Engineer: The target is cyanobacterial ferredoxin-3, and the binder is an antibody Fv.

Target sequence: MATLTGLTFGGQVWTPQFVEAVNQDKCIGCGRCFKACGRNVLILQALNENGEFVEDEEGEEIERKVMSIIHPEYCIGCQACARACPKNCYTHSPLEHN

Starting design: VH: QVQLVQSGAEVKKPGSSVKVSCKASGGFIEESLISWVRQAPGQGLEWMGWIAPYYGETNYAQKFQGRVIITADESSNTAYMELNSLKSEDTAVYYCAKGFLDPFSDSPSSTRSPLSIWGQGTMVTVSS VL: DIVLTQTPLSLPVSLGDQASISCRSSQSVVDSDGNNQLHWYLQKPGQSPKLLIYKASNRRSGVPDRFSGSGSGTDFTLKISRVEAEDLGVYFCSQVDEDNRVTFGAGTKLELK

Predicted structure:
Amino acid sequence: MATLTGLTFGGQVWTPQFVEAVNQDKCIGCGRCFKACGRNVLILQALNENGEFVEDEEGEEIERKVMSIIHPEYCIGCQACARACPKNCYTHSPLEHN
Amino acid sequence: QVQLVQSGAEVKKPGSSVKVSCKASGGFIEESLISWVRQAPGQGLEWMGWIAPYYGETNYAQKFQGRVIITADESSNTAYMELNSLKSEDTAVYYCAKGFLDPFSDSPSSTRSPLSIWGQGTMVTVSS
Amino acid sequence: DIVLTQTPLSLPVSLGDQASISCRSSQSVVDSDGNNQLHWYLQKPGQSPKLLIYKASNRRSGVPDRFSGSGSGTDFTLKISRVEAEDLGVYFCSQVDEDNRVTFGAGTKLELK
Repeated sequence: MATLTGLTFGGQVWTPQFVEAVNQDKCIGCGRCFKACGRNVLILQALNENGEFVEDEEGEEIERKVMSIIHPEYCIGCQACARACPKNCYTHSPLEHN
Repeated sequence: QVQLVQSGAEVKKPGSSVKVSCKASGGFIEESLISWVRQAPGQGLEWMGWIAPYYGETNYAQKFQGRVIITADESSNTAYMELNSLKSEDTAVYYCAKGFLDPFSDSPSSTRSPLSIWGQGTMVTVSS
Repeated sequence: DIVLTQTPLSLPVSLGDQASISCRSSQSVVDSDGNNQLHWYLQKPGQSPKLLIYKASNRRSGVPDRFSGSGSGTDFTLKISRVEAEDLGVYFCSQVDEDNRVTFGAGTKLELK
């Protein structure tokens, strides 16, 4: 089992920490993580009064918005999302591979 | 589900002040526009004002401007309404109620929502 | 400021009747997205108000389909197709303006004859 690593410009070993999960129960939908990421990894989704994701926001009453991971494959492991989050919603892990 | 739980009934003398609390659970007040609405015995509903804790903004009904102070404490997830210079006609049940307010937008005016969740009400009686 | 006028103020019914409550706004309540910012609440005796209908015609989850809202602009109607005992109480219409300021109608008491 090997952890994916890279090097900084100066040759120091760096271990990317890829986004694993968003704790949506703590999320307030502020979008700071979305703005900090910029890599289309995250998407803001609306929830109705039943906790169901809303496909047409104009046709339903919105009770909450939460951040979701839509393209984890675009994550570079920089953890900017965690640093921007005021509610500490994010978990990250290194990538392990054979 | 979000719930709003208010502080207990109060009996006050004219000229004094009252401060009613409204604690949210199951959600965060940063996601909300918290309104205070009162109802005198046998009467209708009267909106007093709102607070948008995420934006740090308040808006008061003209009738209560200068007498009402609405505040919030995000760390305790609690909103407060203080009404000063109480008169007998302030005898009423005071409700907190919330609607959705989108923190992603730049201002509280970008979202309009009905008052979807209500507290149980707090009876305030003002008598000499 | 927007004034909401509800009629009637008292509506005596028998169980099983159809009931109709009117709310008229002094100004259009249509927002810039075309939504009617007009809502209906029921306050049962001894309880807090409860949202029934939002944006003129949308039933909140758990509200029976015997409740229907209609209207646009300035004239709105709440109908109950077959009144049940649990429907008794005071009905309020409400509007939310562009500053999120709220106005309520005076209320319509739905009560048994």

How does it sit?

Analyst: All structures and binding effects here are model predictions, not experimental findings. Numbering is sequential along each chain. Binder residues are marked heavy or light; unmarked ones are the target's.

In CDR-H3, heavy F100 lies along I62, E63, R64 and K65, heavy D102 pairs with K65, heavy P103 touches C30, and heavy F104 nestles against C30, G31, F34, K35 and L44. Heavy F28, heavy E30 and heavy Y54 gather around I28, while heavy E30 and heavy E31 form salt bridges with K87 and R64, respectively. The light chain meets the loops carrying E49 and E61.

Engineer: What does light R60->K do?

Analyst: It ranks about the same, so the starting design remains the baseline. The arginine in CDR-L2 only grazes E49, whereas lysine forms a salt bridge with it. Light S61 loses its hydrogen bond to N50, which may cancel the gain.

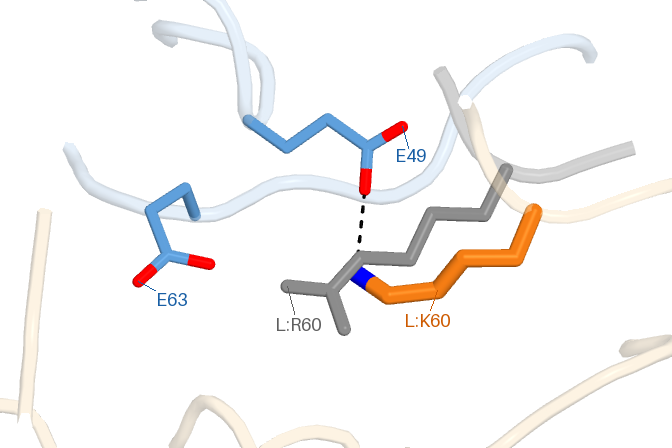
Light R60->K near E49 and E63, with the old side chain in gray, the new in orange and target residues in blue. Dashes in these pictures mark polar contacts in a single prediction; the description keeps to bonds found in a majority of the models.

Engineer: And heavy F100->E?

Analyst: That mutant ranks far lower and is dropped. The ring covers the stretch from I62 to K65, but glutamate yields no reliable placement of the binder. Despite the basic residues nearby, a charge appears to be a poor substitute for that broad nonpolar surface.

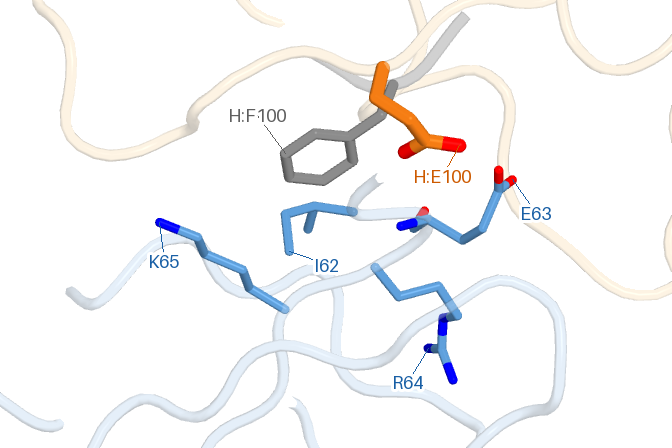
Heavy F100->E laid onto the earlier pose, beside I62, E63, R64 and K65.

Engineer: How about heavy P114->G?

Analyst: The ranking hardly moves, and proline stays. It rests against E61, while glycine makes no lasting contact, so this CDR-H3 contact seems dispensable.

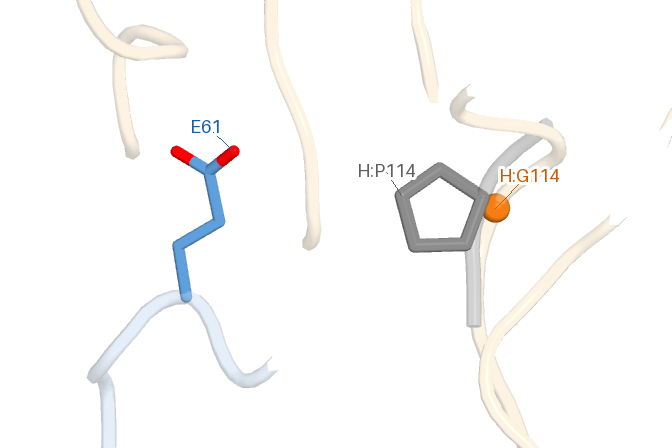
Heavy P114->G near E61.

Engineer: What happens with heavy F100->M?

Analyst: It ranks far lower, so phenylalanine stays. Again the binder has no convincing position. Methionine is hydrophobic but flexible, which suggests that the I62 to K65 stretch needs a flat, rigid ring as well as nonpolar character.

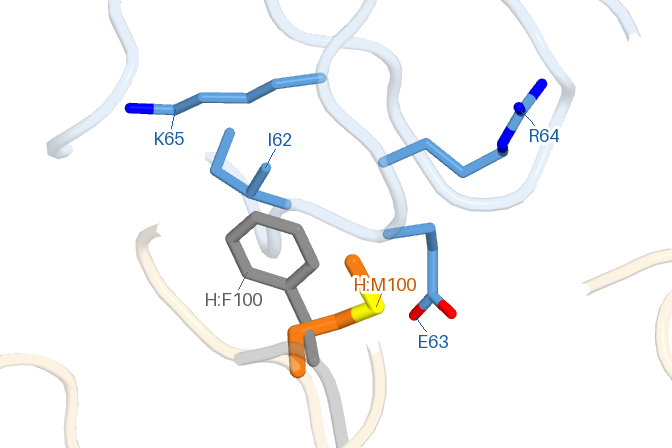
Heavy F100->M laid onto the earlier pose, beside I62, E63, R64 and K65.

Engineer: What about heavy Y54->H/heavy D102->A/light Y54->T/light K55->L?

Analyst: The combination ranks far lower and is discarded. In the baseline, heavy Y54 covers I28 and C30, heavy D102 pairs with K65, light Y54 hydrogen-bonds to the E61 backbone, and light K55 brushes E61. The mutant has no dependable pose, and the blame cannot be assigned to one mutation.

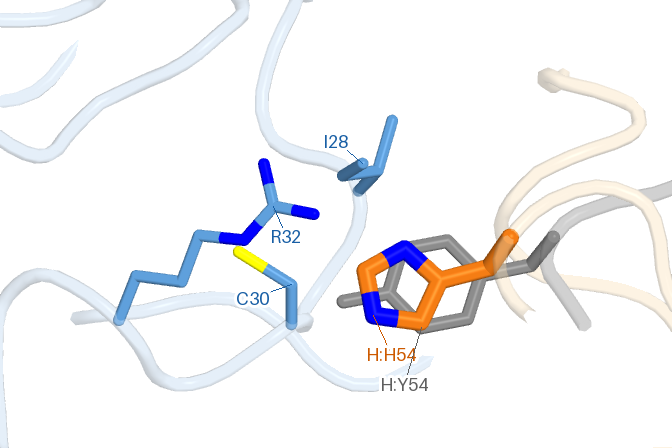
Heavy Y54->H near I28, C30 and R32.

Engineer: How does heavy E31->I fare?

Analyst: It ranks higher and becomes the baseline. This CDR-H1 position trades a salt bridge with R64 for packing on I28. Burying nonpolar surface plausibly outweighs an ion pair that competes with water, though other contacts shift too. Heavy V2 reaches E63 and light R60 pairs with E49, while heavy F28, heavy E30 and heavy P114 lose their packing on K87, I28 and E61, respectively.

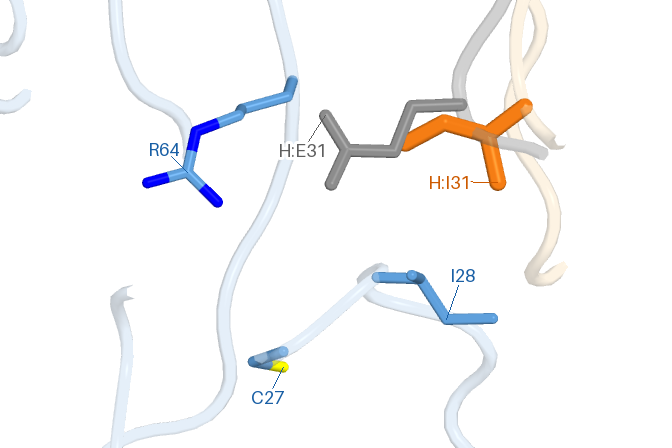
Heavy E31->I among C27, I28 and R64.

Engineer: And heavy I31->E/heavy S32->Y/heavy Y54->F/heavy S116->D?

Analyst: This ranks far lower and is set aside. No credible pose emerges. The mutations remove the isoleucine on I28 and the hydroxyl of heavy Y54, a residue that hydrogen-bonds to R32 in the baseline. Neither serine has a regular target contact. The starting design holds a pose with heavy E31, so that reversal alone is an unlikely explanation.

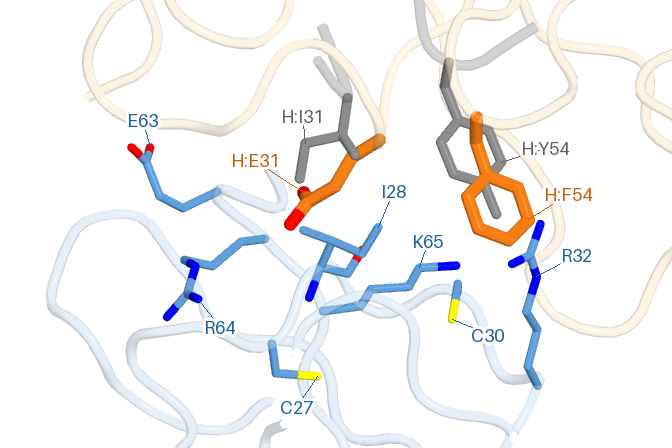
Heavy Y54->F/heavy I31->E, with target residues including I28, C30, R32 and R64.

Engineer: What comes of light Y54->R?

Analyst: The mutant ranks higher and is carried forward. The framework tyrosine lies against E60 and E61 and hydrogen-bonds to the E61 backbone. Arginine keeps the packing and bonds to the backbone of G59 and E60 instead. A long, positive hydrogen-bond donor probably suits this acidic loop, even without a salt bridge.

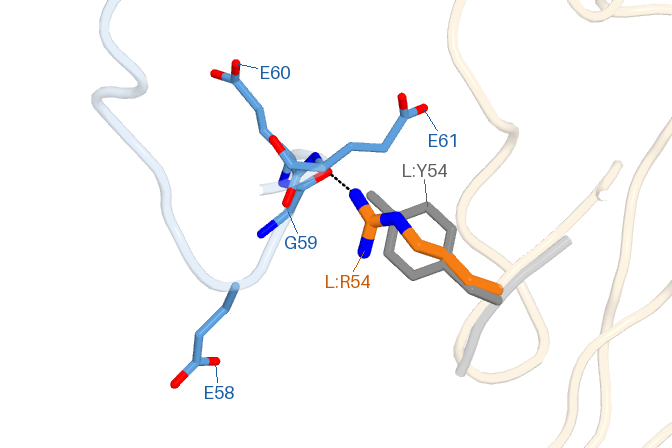
Light Y54->R beside E58, G59, E60 and E61.

Engineer: What about heavy P114->N/light N58->Y/light D99->N/light N100->L?

Analyst: Together they rank higher, and all four enter the baseline. Light N58 only skims E58 and G59, whereas tyrosine settles onto G59, where the missing side chain lets a ring approach the backbone. The other three positions have no persistent target contact before or after. The ring is a possible contributor, but its effect is not isolated.

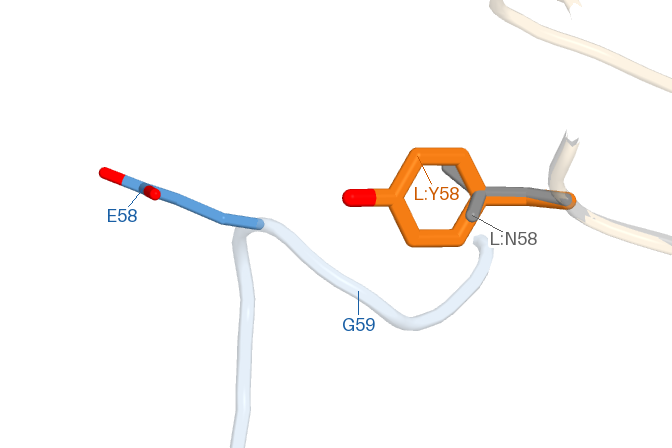
Light N58->Y beside E58 and G59.

Engineer: And heavy I31->L/heavy F104->V/light Y58->N/light R60->K?

Analyst: That set ranks far lower, leaving the baseline unchanged. Heavy F104 spans G31, F34, K35 and L44, but valine scarcely reaches L44. Light N58 gives up packing on G59, and light K60 keeps the E49 salt bridge but loses arginine's other one, to E61. Heavy L31 extends from I28 to G29 and C30. The vacated F34 patch is a likely cost, though the effects cannot be separated.

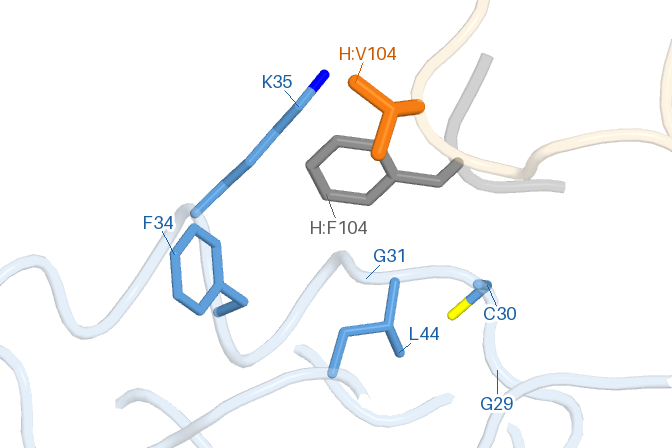
Heavy F104->V facing G31, F34, K35 and L44.

Engineer: How does heavy Y54->T/heavy D102->H/heavy P103->L/heavy F104->Y do?

Analyst: It ranks far lower and is not kept. Heavy T54 loses the tyrosine's contacts with I28, C30 and R32. Heavy H102 still touches K65, but without the salt bridge. Heavy L103 shifts from G29 and C30 to I28 and C30, and heavy Y104 keeps the phenylalanine's contacts except K35. Light R60 also stops packing on E61. Several losses may add up.

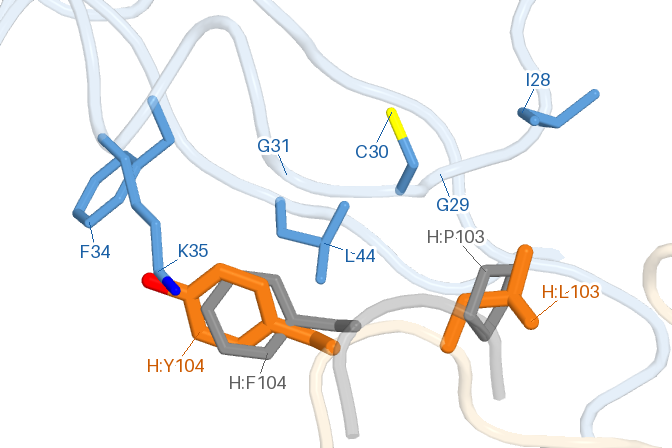
Heavy F104->Y/heavy P103->L, with target residues including I28, C30, F34, K35 and L44.

Engineer: What about light Y58->F?

Analyst: The two rank about level, and tyrosine stays. Either ring rests on G59, so the hydroxyl seems unnecessary. Light R54 adds a hydrogen bond to the E58 backbone, with no evident benefit.

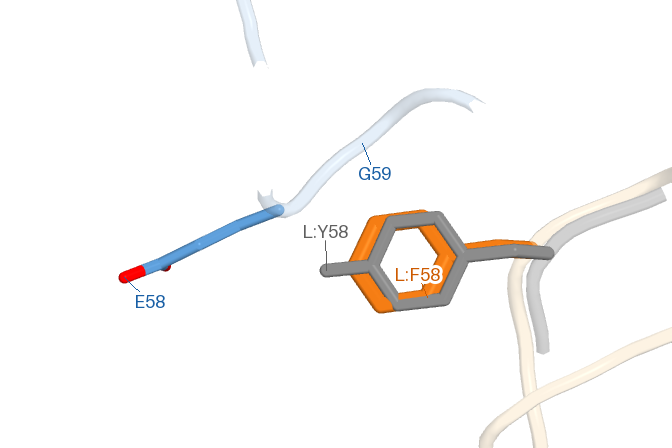
Light Y58->F beside E58 and G59.

Engineer: And heavy K98->M/heavy F100->N/heavy F104->L/light Y58->P?

Analyst: The mutant ranks far lower and is rejected. Heavy M98 forfeits lysine's salt bridge with E63, heavy N100 retains only a glancing contact with I62, heavy L104 loses K35, and light P58 leaves G59. The binder shifts: heavy E30 swaps K87 for R32, heavy I31 moves to C30, and heavy F28 takes over I28 as heavy Y54 leaves it. Losing the heavy F100 ring may suffice, given the single mutants there.

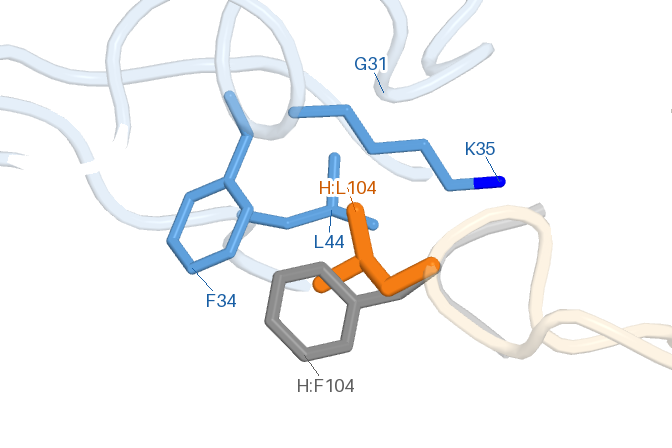
Heavy F104->L near G31, F34, K35 and L44, with the old binder laid onto the new pose.

Engineer: What does heavy F28->S/heavy P103->L/light Y58->N/light L100->N give?

Analyst: It ranks much the same, so the baseline holds. Heavy F28 has only faint contacts by now, and serine has no consistent ones. Heavy L103 again touches I28 and C30, and the heavy F104 backbone gains a hydrogen bond to K35. Light N58 merely brushes E58 and G59, and neither leucine nor light N100 engages the target. Unless gains mask losses, these positions are tolerant, which weakens the case for the light Y58 ring.

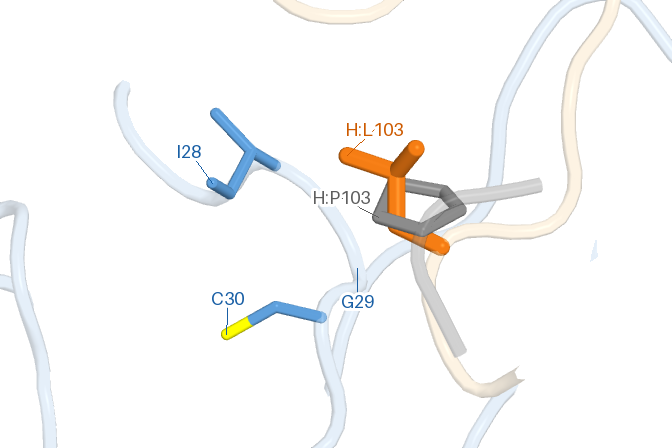
Heavy P103->L beside I28, G29 and C30.

Engineer: How about heavy I31->D/heavy D102->E/heavy F104->N/light Y58->N?

Analyst: This one ranks lower and is passed over. Heavy D31 loses firm packing on I28, and heavy N104 abandons the F34 patch, just grazing C30. Heavy E102 preserves the K65 salt bridge. Light N58 trades G59 packing for a hydrogen bond to the E58 backbone, which light R54 also reaches. Heavy E30 gains packing on I28 and heavy S116 on E61, while light R60 loses its packing there. Polar groups replacing two hydrophobic contacts probably hurt, but the contacts don't clearly explain why the drop is milder than with other heavy F104 mutants.

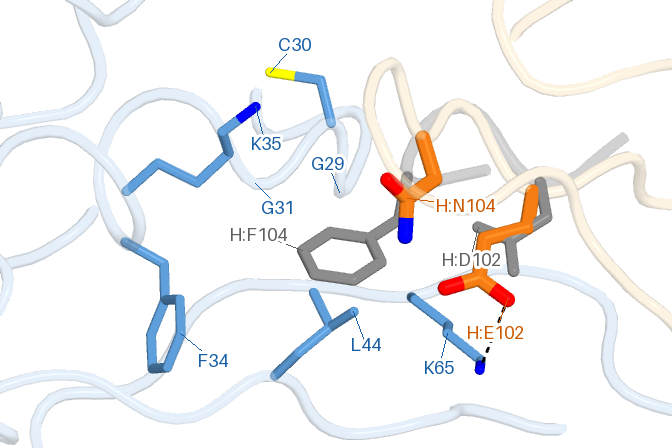
Heavy F104->N/heavy D102->E, with target residues including C30, F34, L44 and K65.

Engineer: What happens with heavy Y54->N?

Analyst: It ranks far lower, and tyrosine is retained. The CDR-H2 tyrosine covers I28 and C30 and hydrogen-bonds to R32, whereas asparagine hardly reaches R32. Heavy F28 moves onto I28, and heavy F104 loses K35. This single mutation suggests that the site needs tyrosine's bulk and reach.

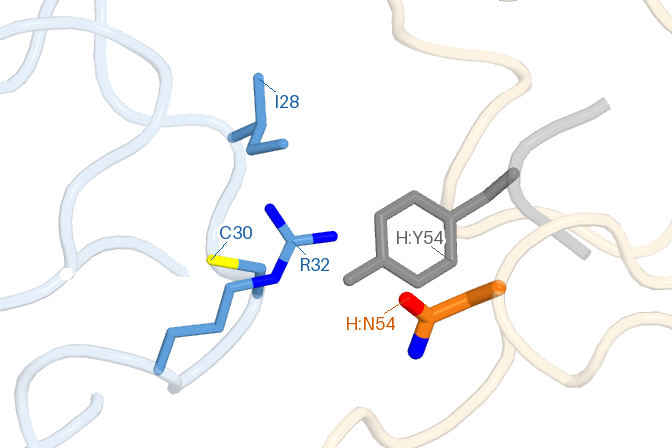
Heavy Y54->N facing I28, C30 and R32.

Engineer: And heavy S32->F?

Analyst: Its rank is essentially unchanged, so serine stays. Neither side chain keeps in touch with the target, and the added ring appears to offer nothing. Light R60 loses its packing on E61 at no apparent cost.

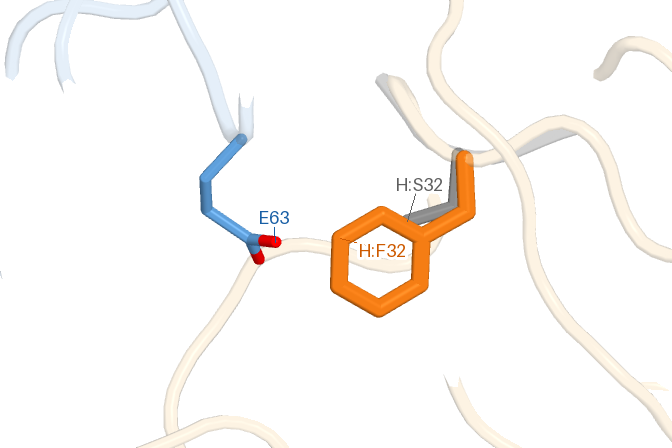
Heavy S32->F, with E63 drawn.

Engineer: Which design is best overall?

Analyst: The one carrying heavy E31->I/heavy P114->N/light Y54->R/light N58->Y/light D99->N/light N100->L. It ranks far higher than the start, and its predicted interface is moderately confident.

Final design: VH: QVQLVQSGAEVKKPGSSVKVSCKASGGFIEISLISWVRQAPGQGLEWMGWIAPYYGETNYAQKFQGRVIITADESSNTAYMELNSLKSEDTAVYYCAKGFLDPFSDSPSSTRSNLSIWGQGTMVTVSS VL: DIVLTQTPLSLPVSLGDQASISCRSSQSVVDSDGNNQLHWYLQKPGQSPKLLIRKASYRRSGVPDRFSGSGSGTDFTLKISRVEAEDLGVYFCSQVDENLRVTFGAGTKLELK

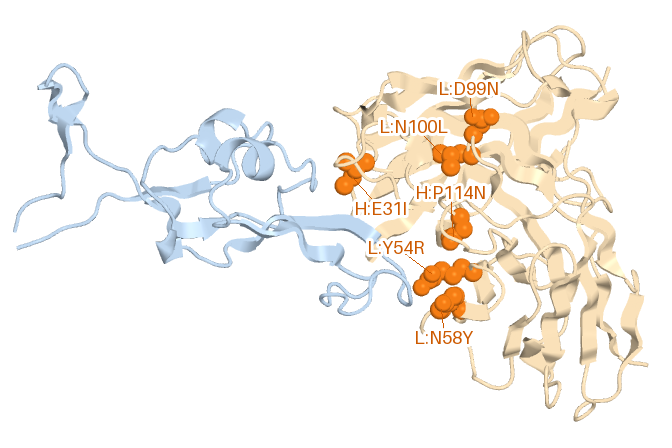
The whole final complex, with the target in pale blue, the binder in pale orange and side chains that differ from the start as orange spheres.

Engineer: So what does this target want from a binder?

Analyst: The predictions favor aromatic anchors, most clearly heavy F100 along I62 to K65 and heavy Y54 across I28 and C30, reaching R32. Heavy F104 on the F34 and L44 patch looks important too, although it only changes alongside other mutations. Single mutants also support a hydrophobic heavy I31 against I28 and a long, positive light R54 bonding to the acidic loop's backbone.

Complementary charges complete the modelled interface, though their individual worth is unproven: heavy E30 with K87, heavy K98 with E63, heavy D102 with K65, and light R60 with E49 and E61. Heavy P103, heavy N114 and light Y58 appear to allow more freedom.

The predictions argue against replacing the anchor rings with smaller, flexible or polar side chains, and against an acid in place of heavy I31. They also give little reason to add bulk where it never meets the target.